Engineer: How does an antibody grip a surface where acidic and basic side chains lie among exposed hydrophobic ones? That is the problem at this site on a DUF3846 domain-containing protein from Cytophagales.

Target: MRLIKIDPNTQTIEYVESTGKLNSLRELIECRMIDVCARQDNGDSLTVDDEALFLEPQPFAFRFGNYGQPVHGIALLTGTDEEGRTAEPTMTLEEAQQCVEWMGNVYTSPSFTVVPLYDRVLMPGIYPN

Starting Fv: VH: QVQLQESGPGLVKPSQTLSLTCSFSGFSLSDDDYGVGWIRQPSGKGLEWLAHIKEYDNKYYNPSLKSRLTISKDTSKNQVSLKITSVTAADTAVYFCARREILQGSRWSWGQGTLVTVSS VL: DIQMTQSTSSLSASVGDRVTITCRASQSFGDYVNWYQQKPGKAVKLLIYWINSLQSGVPSRFSGSGSGTDYTLTISSLQQEDFATYFCQQKYLRQWTFGQGTKLEIK

Modelled complex:
């Protein structure tokens, strides 16, 4: 199936091919622990690294549509079929591009407090330990 | 057809270790779309999530109970086990295992539950 | 810690009533909220996932709504088989949290 990959490190949004199975999604996101967030009214959502907020350093982030929290790391835009399973997104690449706002290098706490980081070396103590 | 069956000791004495087994069919943990978790319900009380396990032995525990919990799996037998150490009367509950779909809503499909009583 | 609070522990209603059960998250995380039905001696049943998506095989009289910290389950016309305990559930990162439950009783 054709998905949309959003990469905040390269600031790219592109079509990618996937089986829709977790192993293929893990390879594309480059993580082990997958979860889903940012569900849109059309049933599309983002598949993301469930561990992103616990990484040191956290990967670069972006905002997506009306989702109120930053998304950290590579994300896949996925759709939902009638049975609630992963399917091709309803959004086009152009629509996805309009939903994405790059945030660059920020820290998001597990309580979703967002801190801009100009140079992570110059802001000691922002990460736990 | 997805089915989960809990099995446990029924009665456990205080300070002992409670061991539970979930045997399931209709899915496999080698299919990494799924995980298995444990939830308990004390009599007349709400539901409390205990632990979750999925492919590659990724394990999550309720932080308030983590020091007493151990979850493990045997993928070839379609079994997941939970141990709770140093039990007290507060651990008396119905124990459920449930399959979690990892994508699209994190839907849980529940077993029937097994009662465990902690009593002298 | 994340808490899901169902402020009403018991609710009395009659067959045919419109019933609304509420659930409040201690913080707004924008993750998903699910609703489950529990009857004595029966397996717990999923009703609603992703706040407002109806699970296959669940009657259309059940609906979910909410955003931020406030979520509701609505039964548009209560049936005899709907008398049960209802739980909301949220996932926050690596944890699953349930509300205390709302028992729906015959008036």
């Amino acid at each position: 199936m054709r998905l949309i990959k959003i990469d905040p490190n390269t600031q790219t949004i592109e079509y990618v091919e996937s089986t829709g199975k977790l192993n293929s999604l893990r390879e594309l996101i480059e993580c082990r622990m997958i979860d889903v967030c940012a569900r849109q009214d059309n049933g599309d959502s983002l598949t993301v690294d469930d561990e992103a907020l616990f990484l040191e350093p956290q990967p670069f982030a972006f905002r997506f549509g009306n989702y109120g929290q930053p998304v950290h790391g590579i994300a896949l835009l996925t759709g939902t079929d009638e049975e609630g399973r992963t399917a091709e997104p309803t959004m086009t690449l152009e629509e996805a591009q309009q939903c994405v706002e790059w945030m660059g290098n920020v820290y998001t706490s597990p309580s979703f407090t967002v801190v801009p980081l100009y140079d992570r070396v110059l802001m000691p103590g922002i990460y736990p330990n | 057809q997805v089915q989960l069956q809990e099995s446990g000791p029924g009665l456990v004495k205080p300070s002992q270790t409670l061991s539970l087994t979930c045997s399931f069919s209709g899915f496999s943990l080698s299919d990494d779309d799924y995980g298995v978790g444990w939830i308990r319900q004390p009599s007349g009380k709400g539901l409390e999530w205990l632990a979750h396990i999925k492919e590659y032995d990724n394990k999550y525990y309720n932080p308030s109970l983590k020091s007493r919990l151990t979850i493990s799996k045997d993928t070839s037998k379609n079994q997941v086990s939970l141990k709770i150490t140093s039990v007290t009367a507060a651990d008396t509950a119905v124990y459920f295992c449930a399959r979690r779909e990892i994508l699209q809503g994190s839907r849980w499909s529940w077993g029937q539950g097994t009662l465990v009583t902690v009593s002298s | 810690d994340i808490q899901m609070t169902q402020s009403t522990s018991s609710l009395s209603a009659s067959v045919g009533d419109r019933v609304t059960i509420t659930c409040r998250a201690s913080q707004s995380f924008g993750d998903y909220v699910n609703w489950y039905q529990q009857k004595p001696g029966k397996a717990v049943k999923l009703l609603i996932y992703w706040i407002n998506s109806l699970q296959s095989g669940v009657p259309s009289r059940f609906s979910g709504s909410g955003s931020g910290t406030d979520y509701t389950l609505t039964i548009s016309s209560l049936q005899q088989e709907d008398f049960a305990t209802y739980f909301c559930q949220q996932k926050y990162l690596r944890q699953w949290t349930f509300g205390q439950g709302t028992k729906l009783e015959i008036k």

Analyst: It has to cover the greasy patches while accommodating the charges beside them. All structures and binding outcomes here are computed, not measured. HC and LC mark the antibody's heavy and light chains, each numbered sequentially.

Engineer: What does LC Y92H, in CDR-L3, do?

Analyst: It gives a predicted gain and becomes the baseline. Like tyrosine, histidine hydrogen-bonds to the backbone of target Pro110 and rests against target Phe112. Elsewhere, LC Asp31 gains a hydrogen bond to the backbone of target Arg39. The smaller ring may let neighboring loops settle differently.

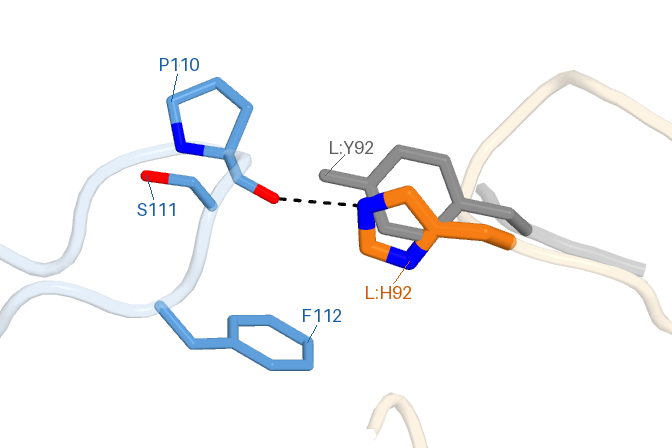
LC Y92H, with the old side chain gray, the new one orange, and target Pro110, Ser111 and Phe112 blue. In every panel, a dashed line is a polar contact in that particular model; the text follows the consensus of the predictions, so the two can differ.

Engineer: And LC D31N, in CDR-L1?

Analyst: Predicted affinity increases, so the mutation is kept. Aspartate's contacts with target Arg39 give way to asparagine lying against target Cys37, and LC Leu93 reaches target Leu53. Shedding a negative charge near target Asp35 may be what helps.

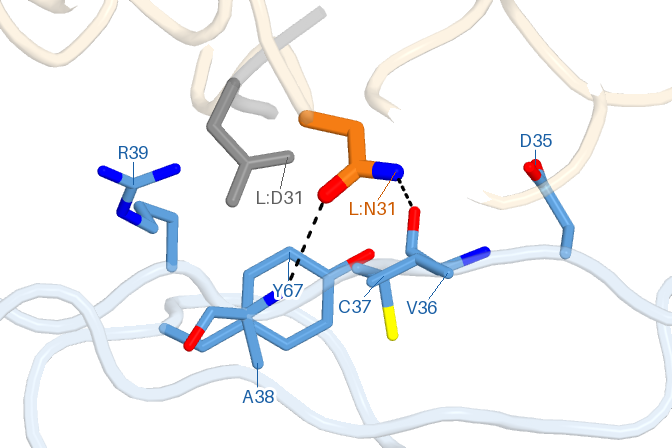
LC D31N beside target Asp35, Cys37 and Arg39.

Engineer: What about HC N58A, in CDR-H2?

Analyst: The prediction is about level, and the baseline stays. Alanine touches target Met33 as asparagine does, so the amide seems dispensable. Elsewhere, HC Arg100 loses its salt bridge to target Asp35, and LC Leu93 leaves target Leu53, without evident net cost.

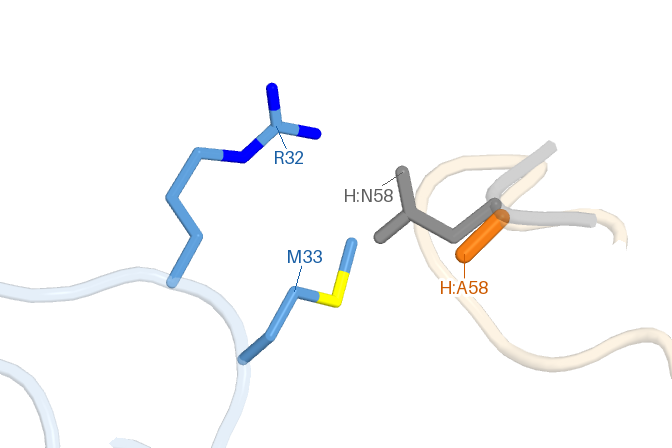
HC N58A with target Arg32 and Met33.

Engineer: How does LC Y32D, in CDR-L1, fare?

Analyst: It is computed to be favorable and is carried forward. Tyrosine only grazes target Asp35 and Val36, while aspartate has no lasting partner. HC Tyr56 gains packing and a hydrogen bond with target Arg26. However, hydrogen bonds from HC Tyr60 to target Glu51 and from HC Arg107 to the target Glu83 backbone disappear, as does LC Tyr49's contact with target Gly84. This exchange doesn't clearly explain the gain.

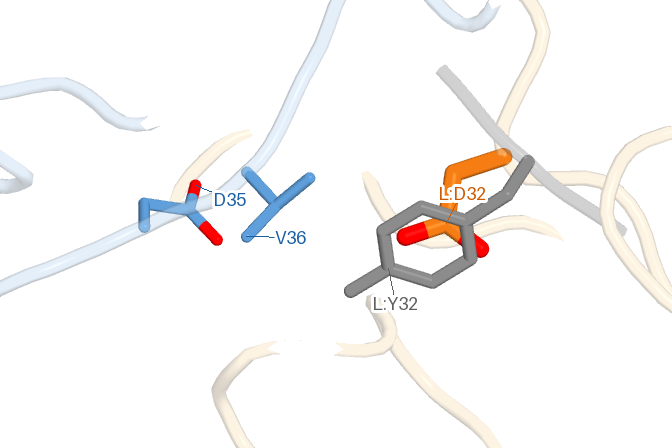
LC Y32D near target Asp35 and Val36.

Engineer: The next step is LC S53R, in CDR-L2. What happens?

Analyst: A large predicted loss, so serine stays. Its hydroxyl hydrogen-bonds to target Arg39, whereas the new arginine presses a positive charge against that same residue. Repulsion and the missing bond are the likely causes.

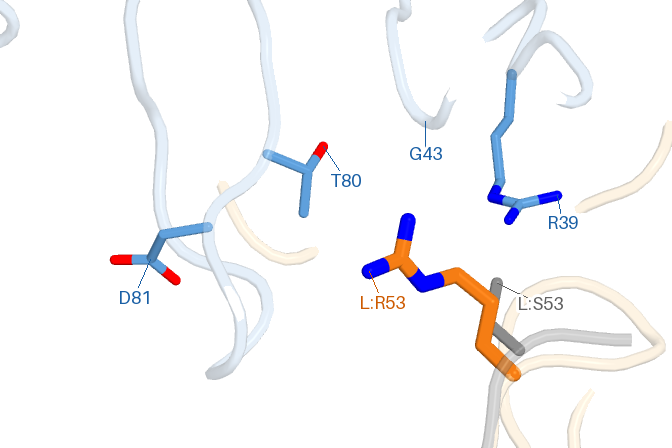
LC S53R with target Arg39, Gly43, Thr80 and Asp81.

Engineer: And HC D33K/L103A, in CDR-H1 and CDR-H3?

Analyst: By the model, that design is far less likely to bind, and both mutations are dropped. HC Leu103 nestles against target Leu22 and Leu25, but alanine merely brushes target Val36, Gly84 and Thr86. HC Asp33 skims target Leu22, while lysine skims target Glu83 and Arg85. The antibody shifts, and HC Gln104 loses contact with target Arg85. Lost hydrophobic bulk, charge reversal or both could be responsible.

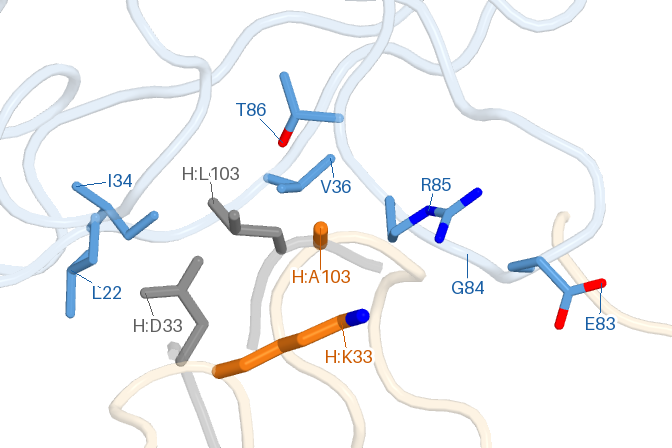
HC D33K/L103A with target Leu22, Val36, Glu83, Gly84, Arg85 and Thr86.

Engineer: What comes of HC K54R/N58A, both in CDR-H2?

Analyst: Predicted affinity increases, and the pair joins the baseline. Arginine preserves lysine's interactions with the target: packing against Met33, a hydrogen bond to the Ile34 backbone and a salt bridge to Asp50. Alanine still meets target Met33, now joined by HC Glu55. LC Lys91 gains a salt bridge to target Asp50, while HC Gln104 leaves target Arg85.

Arginine's broader charged group may suit this polar spot, since HC N58A alone changes little. But that comparison uses an earlier baseline, so the credit belongs to the pair.

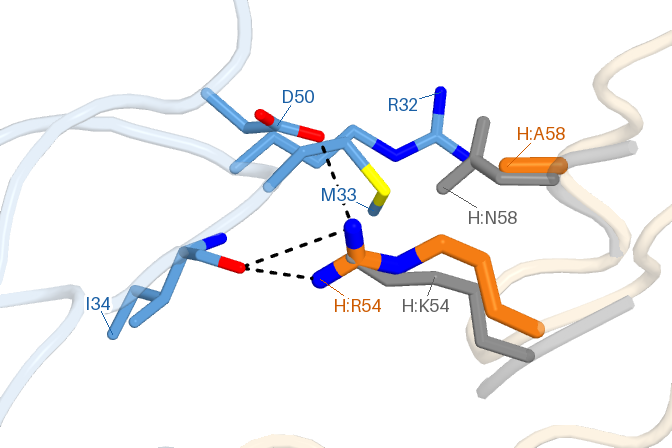
HC K54R/N58A beside target Arg32, Met33, Ile34 and Asp50.

Engineer: What about LC Q27G, in CDR-L1?

Analyst: Little changes in the prediction, so glutamine remains. Its faint contact with target Ser111 vanishes with glycine, and LC Phe29 comes off target Phe112. Neither contact appears decisive.

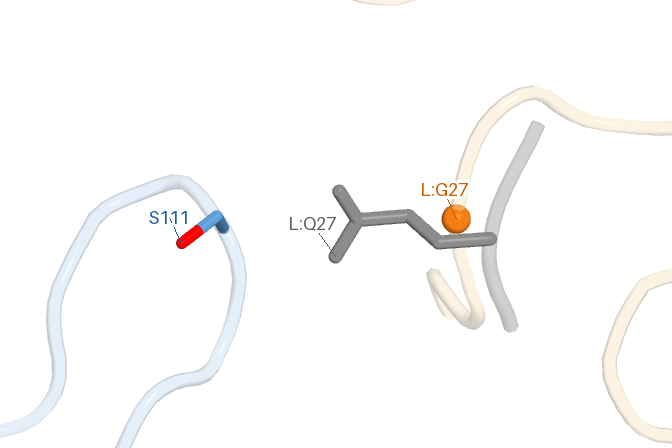
LC Q27G near target Ser111.

Engineer: And next door, LC S28A?

Analyst: It is computed to be neutral and isn't kept. Either residue hydrogen-bonds to target Gln69 through its own backbone, which probably makes the hydroxyl unnecessary.

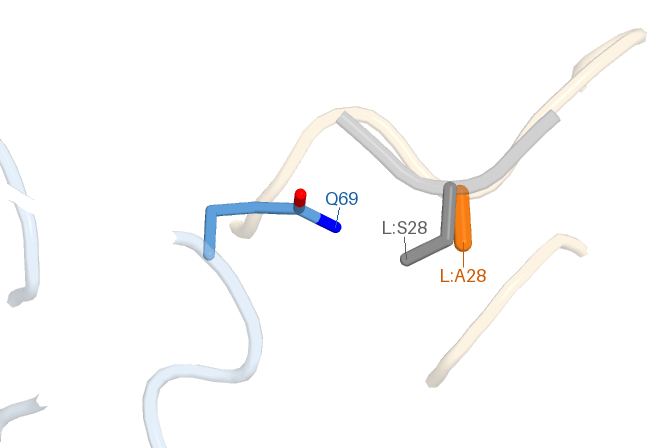
LC S28A with target Gln69.

Engineer: How does HC Y56F, in CDR-H2, compare?

Analyst: Predicted affinity holds about steady, leaving the baseline alone. Both rings lie against target Arg26, Arg32 and Met33, suggesting that the hydroxyl adds little here.

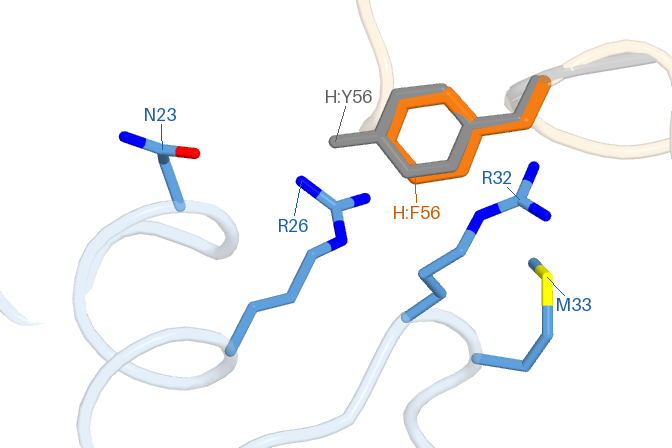
HC Y56F among target Asn23, Arg26, Arg32 and Met33.

Engineer: What does HC A58V do in that loop?

Analyst: There is no clear predicted gain or loss, so alanine stays. Valine contacts target Met33 just as alanine and asparagine do, and its extra carbons apparently buy nothing.

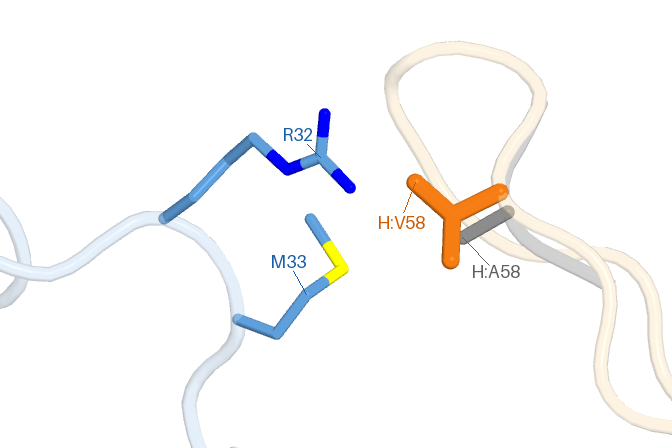
HC A58V beside target Arg32 and Met33.

Engineer: Back in CDR-L1, what about LC F29Y?

Analyst: The model finds it about as likely to bind, and it isn't adopted. Phenylalanine sits against target Ser111 and Phe112, whereas the more polar tyrosine only brushes target Gln69, Pro110 and Phe112. Close packing here seems optional.

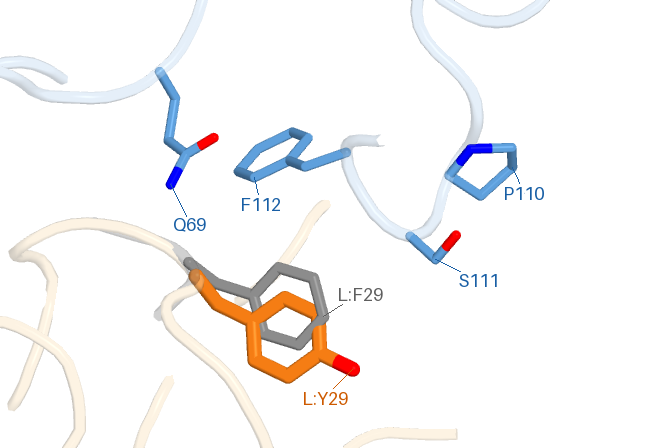
LC F29Y with target Gln69, Pro110, Ser111 and Phe112.

Engineer: And LC F29L?

Analyst: This step is computed to be roughly neutral, so phenylalanine remains. Leucine gives up target Ser111 but retains target Phe112, suggesting that an aromatic ring isn't required.

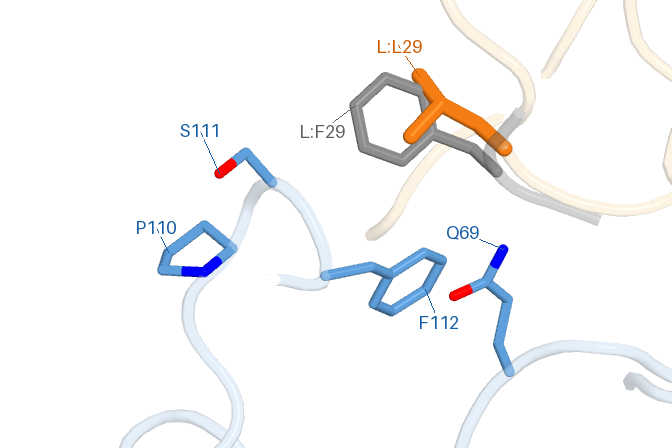
LC F29L near target Gln69, Pro110, Ser111 and Phe112.

Engineer: What happens with LC S28N?

Analyst: Predicted affinity is essentially unchanged, and the baseline stands. The backbone hydrogen bond to target Gln69 persists, as with serine and alanine, consistent with the side chain mattering little.

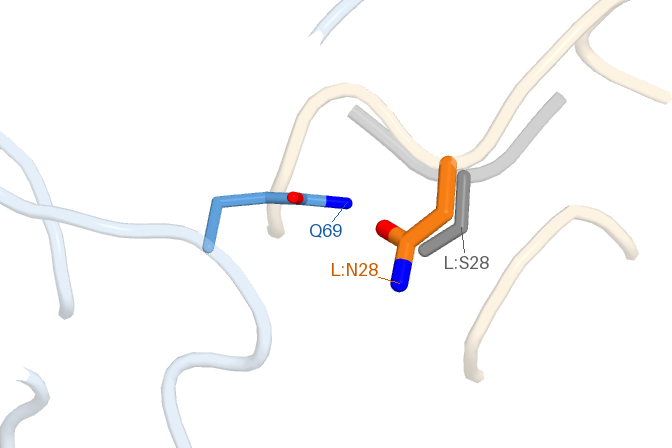
LC S28N beside target Gln69.

Engineer: Which design comes out best overall?

Analyst: The one carrying HC K54R/N58A and LC D31N/Y32D/Y92H, a large predicted gain over the start. Its interface is modelled confidently, and in it LC Asn31 hydrogen-bonds to the backbone of target Arg39.

Final Fv: VH: QVQLQESGPGLVKPSQTLSLTCSFSGFSLSDDDYGVGWIRQPSGKGLEWLAHIREYDAKYYNPSLKSRLTISKDTSKNQVSLKITSVTAADTAVYFCARREILQGSRWSWGQGTLVTVSS VL: DIQMTQSTSSLSASVGDRVTITCRASQSFGNDVNWYQQKPGKAVKLLIYWINSLQSGVPSRFSGSGSGTDYTLTISSLQQEDFATYFCQQKHLRQWTFGQGTKLEIK

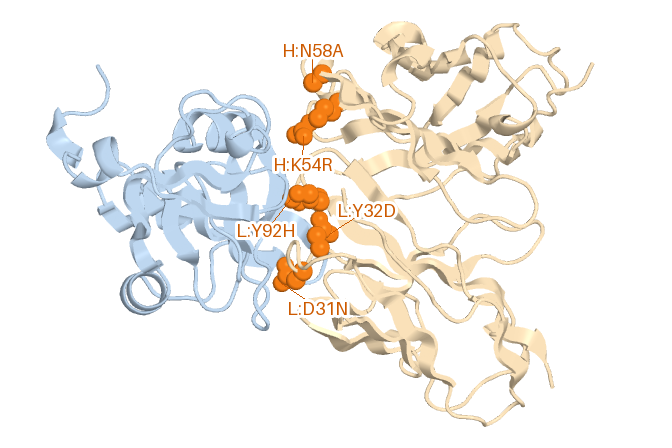
The whole final complex, with the target pale blue, the binder pale orange and side chains that differ from the start as orange spheres.

Engineer: So what does this target want from a binder?

Analyst: The predictions favor a design that meets the target's acids with positive side chains: HC Arg54 at Asp50, HC Arg100 at Asp35, LC Lys91 at both, and LC Arg94 at Glu51. Conversely, HC Asp32 and Glu55 pair with target Arg26.

Hydrophobic and aromatic side chains cover the rest. HC Leu103 meets target Leu22 and Leu25, a ring at HC 56 covers target Met33, LC Trp50 lies over target Val36, and LC Leu93 meets target Leu53 and Phe54. Most of these pairings rest on the modelled structure rather than on isolated mutations.

The predictions also favor histidine at LC 92, neutral asparagine at LC 31, aspartate over tyrosine at LC 32, and small, polar serine at LC 53. LC 27 to 29 and HC 58 tolerate the substitutions tried. The model argues against placing a positive charge beside target Arg39, and against trimming HC Leu103 while reversing the charge of HC Asp33.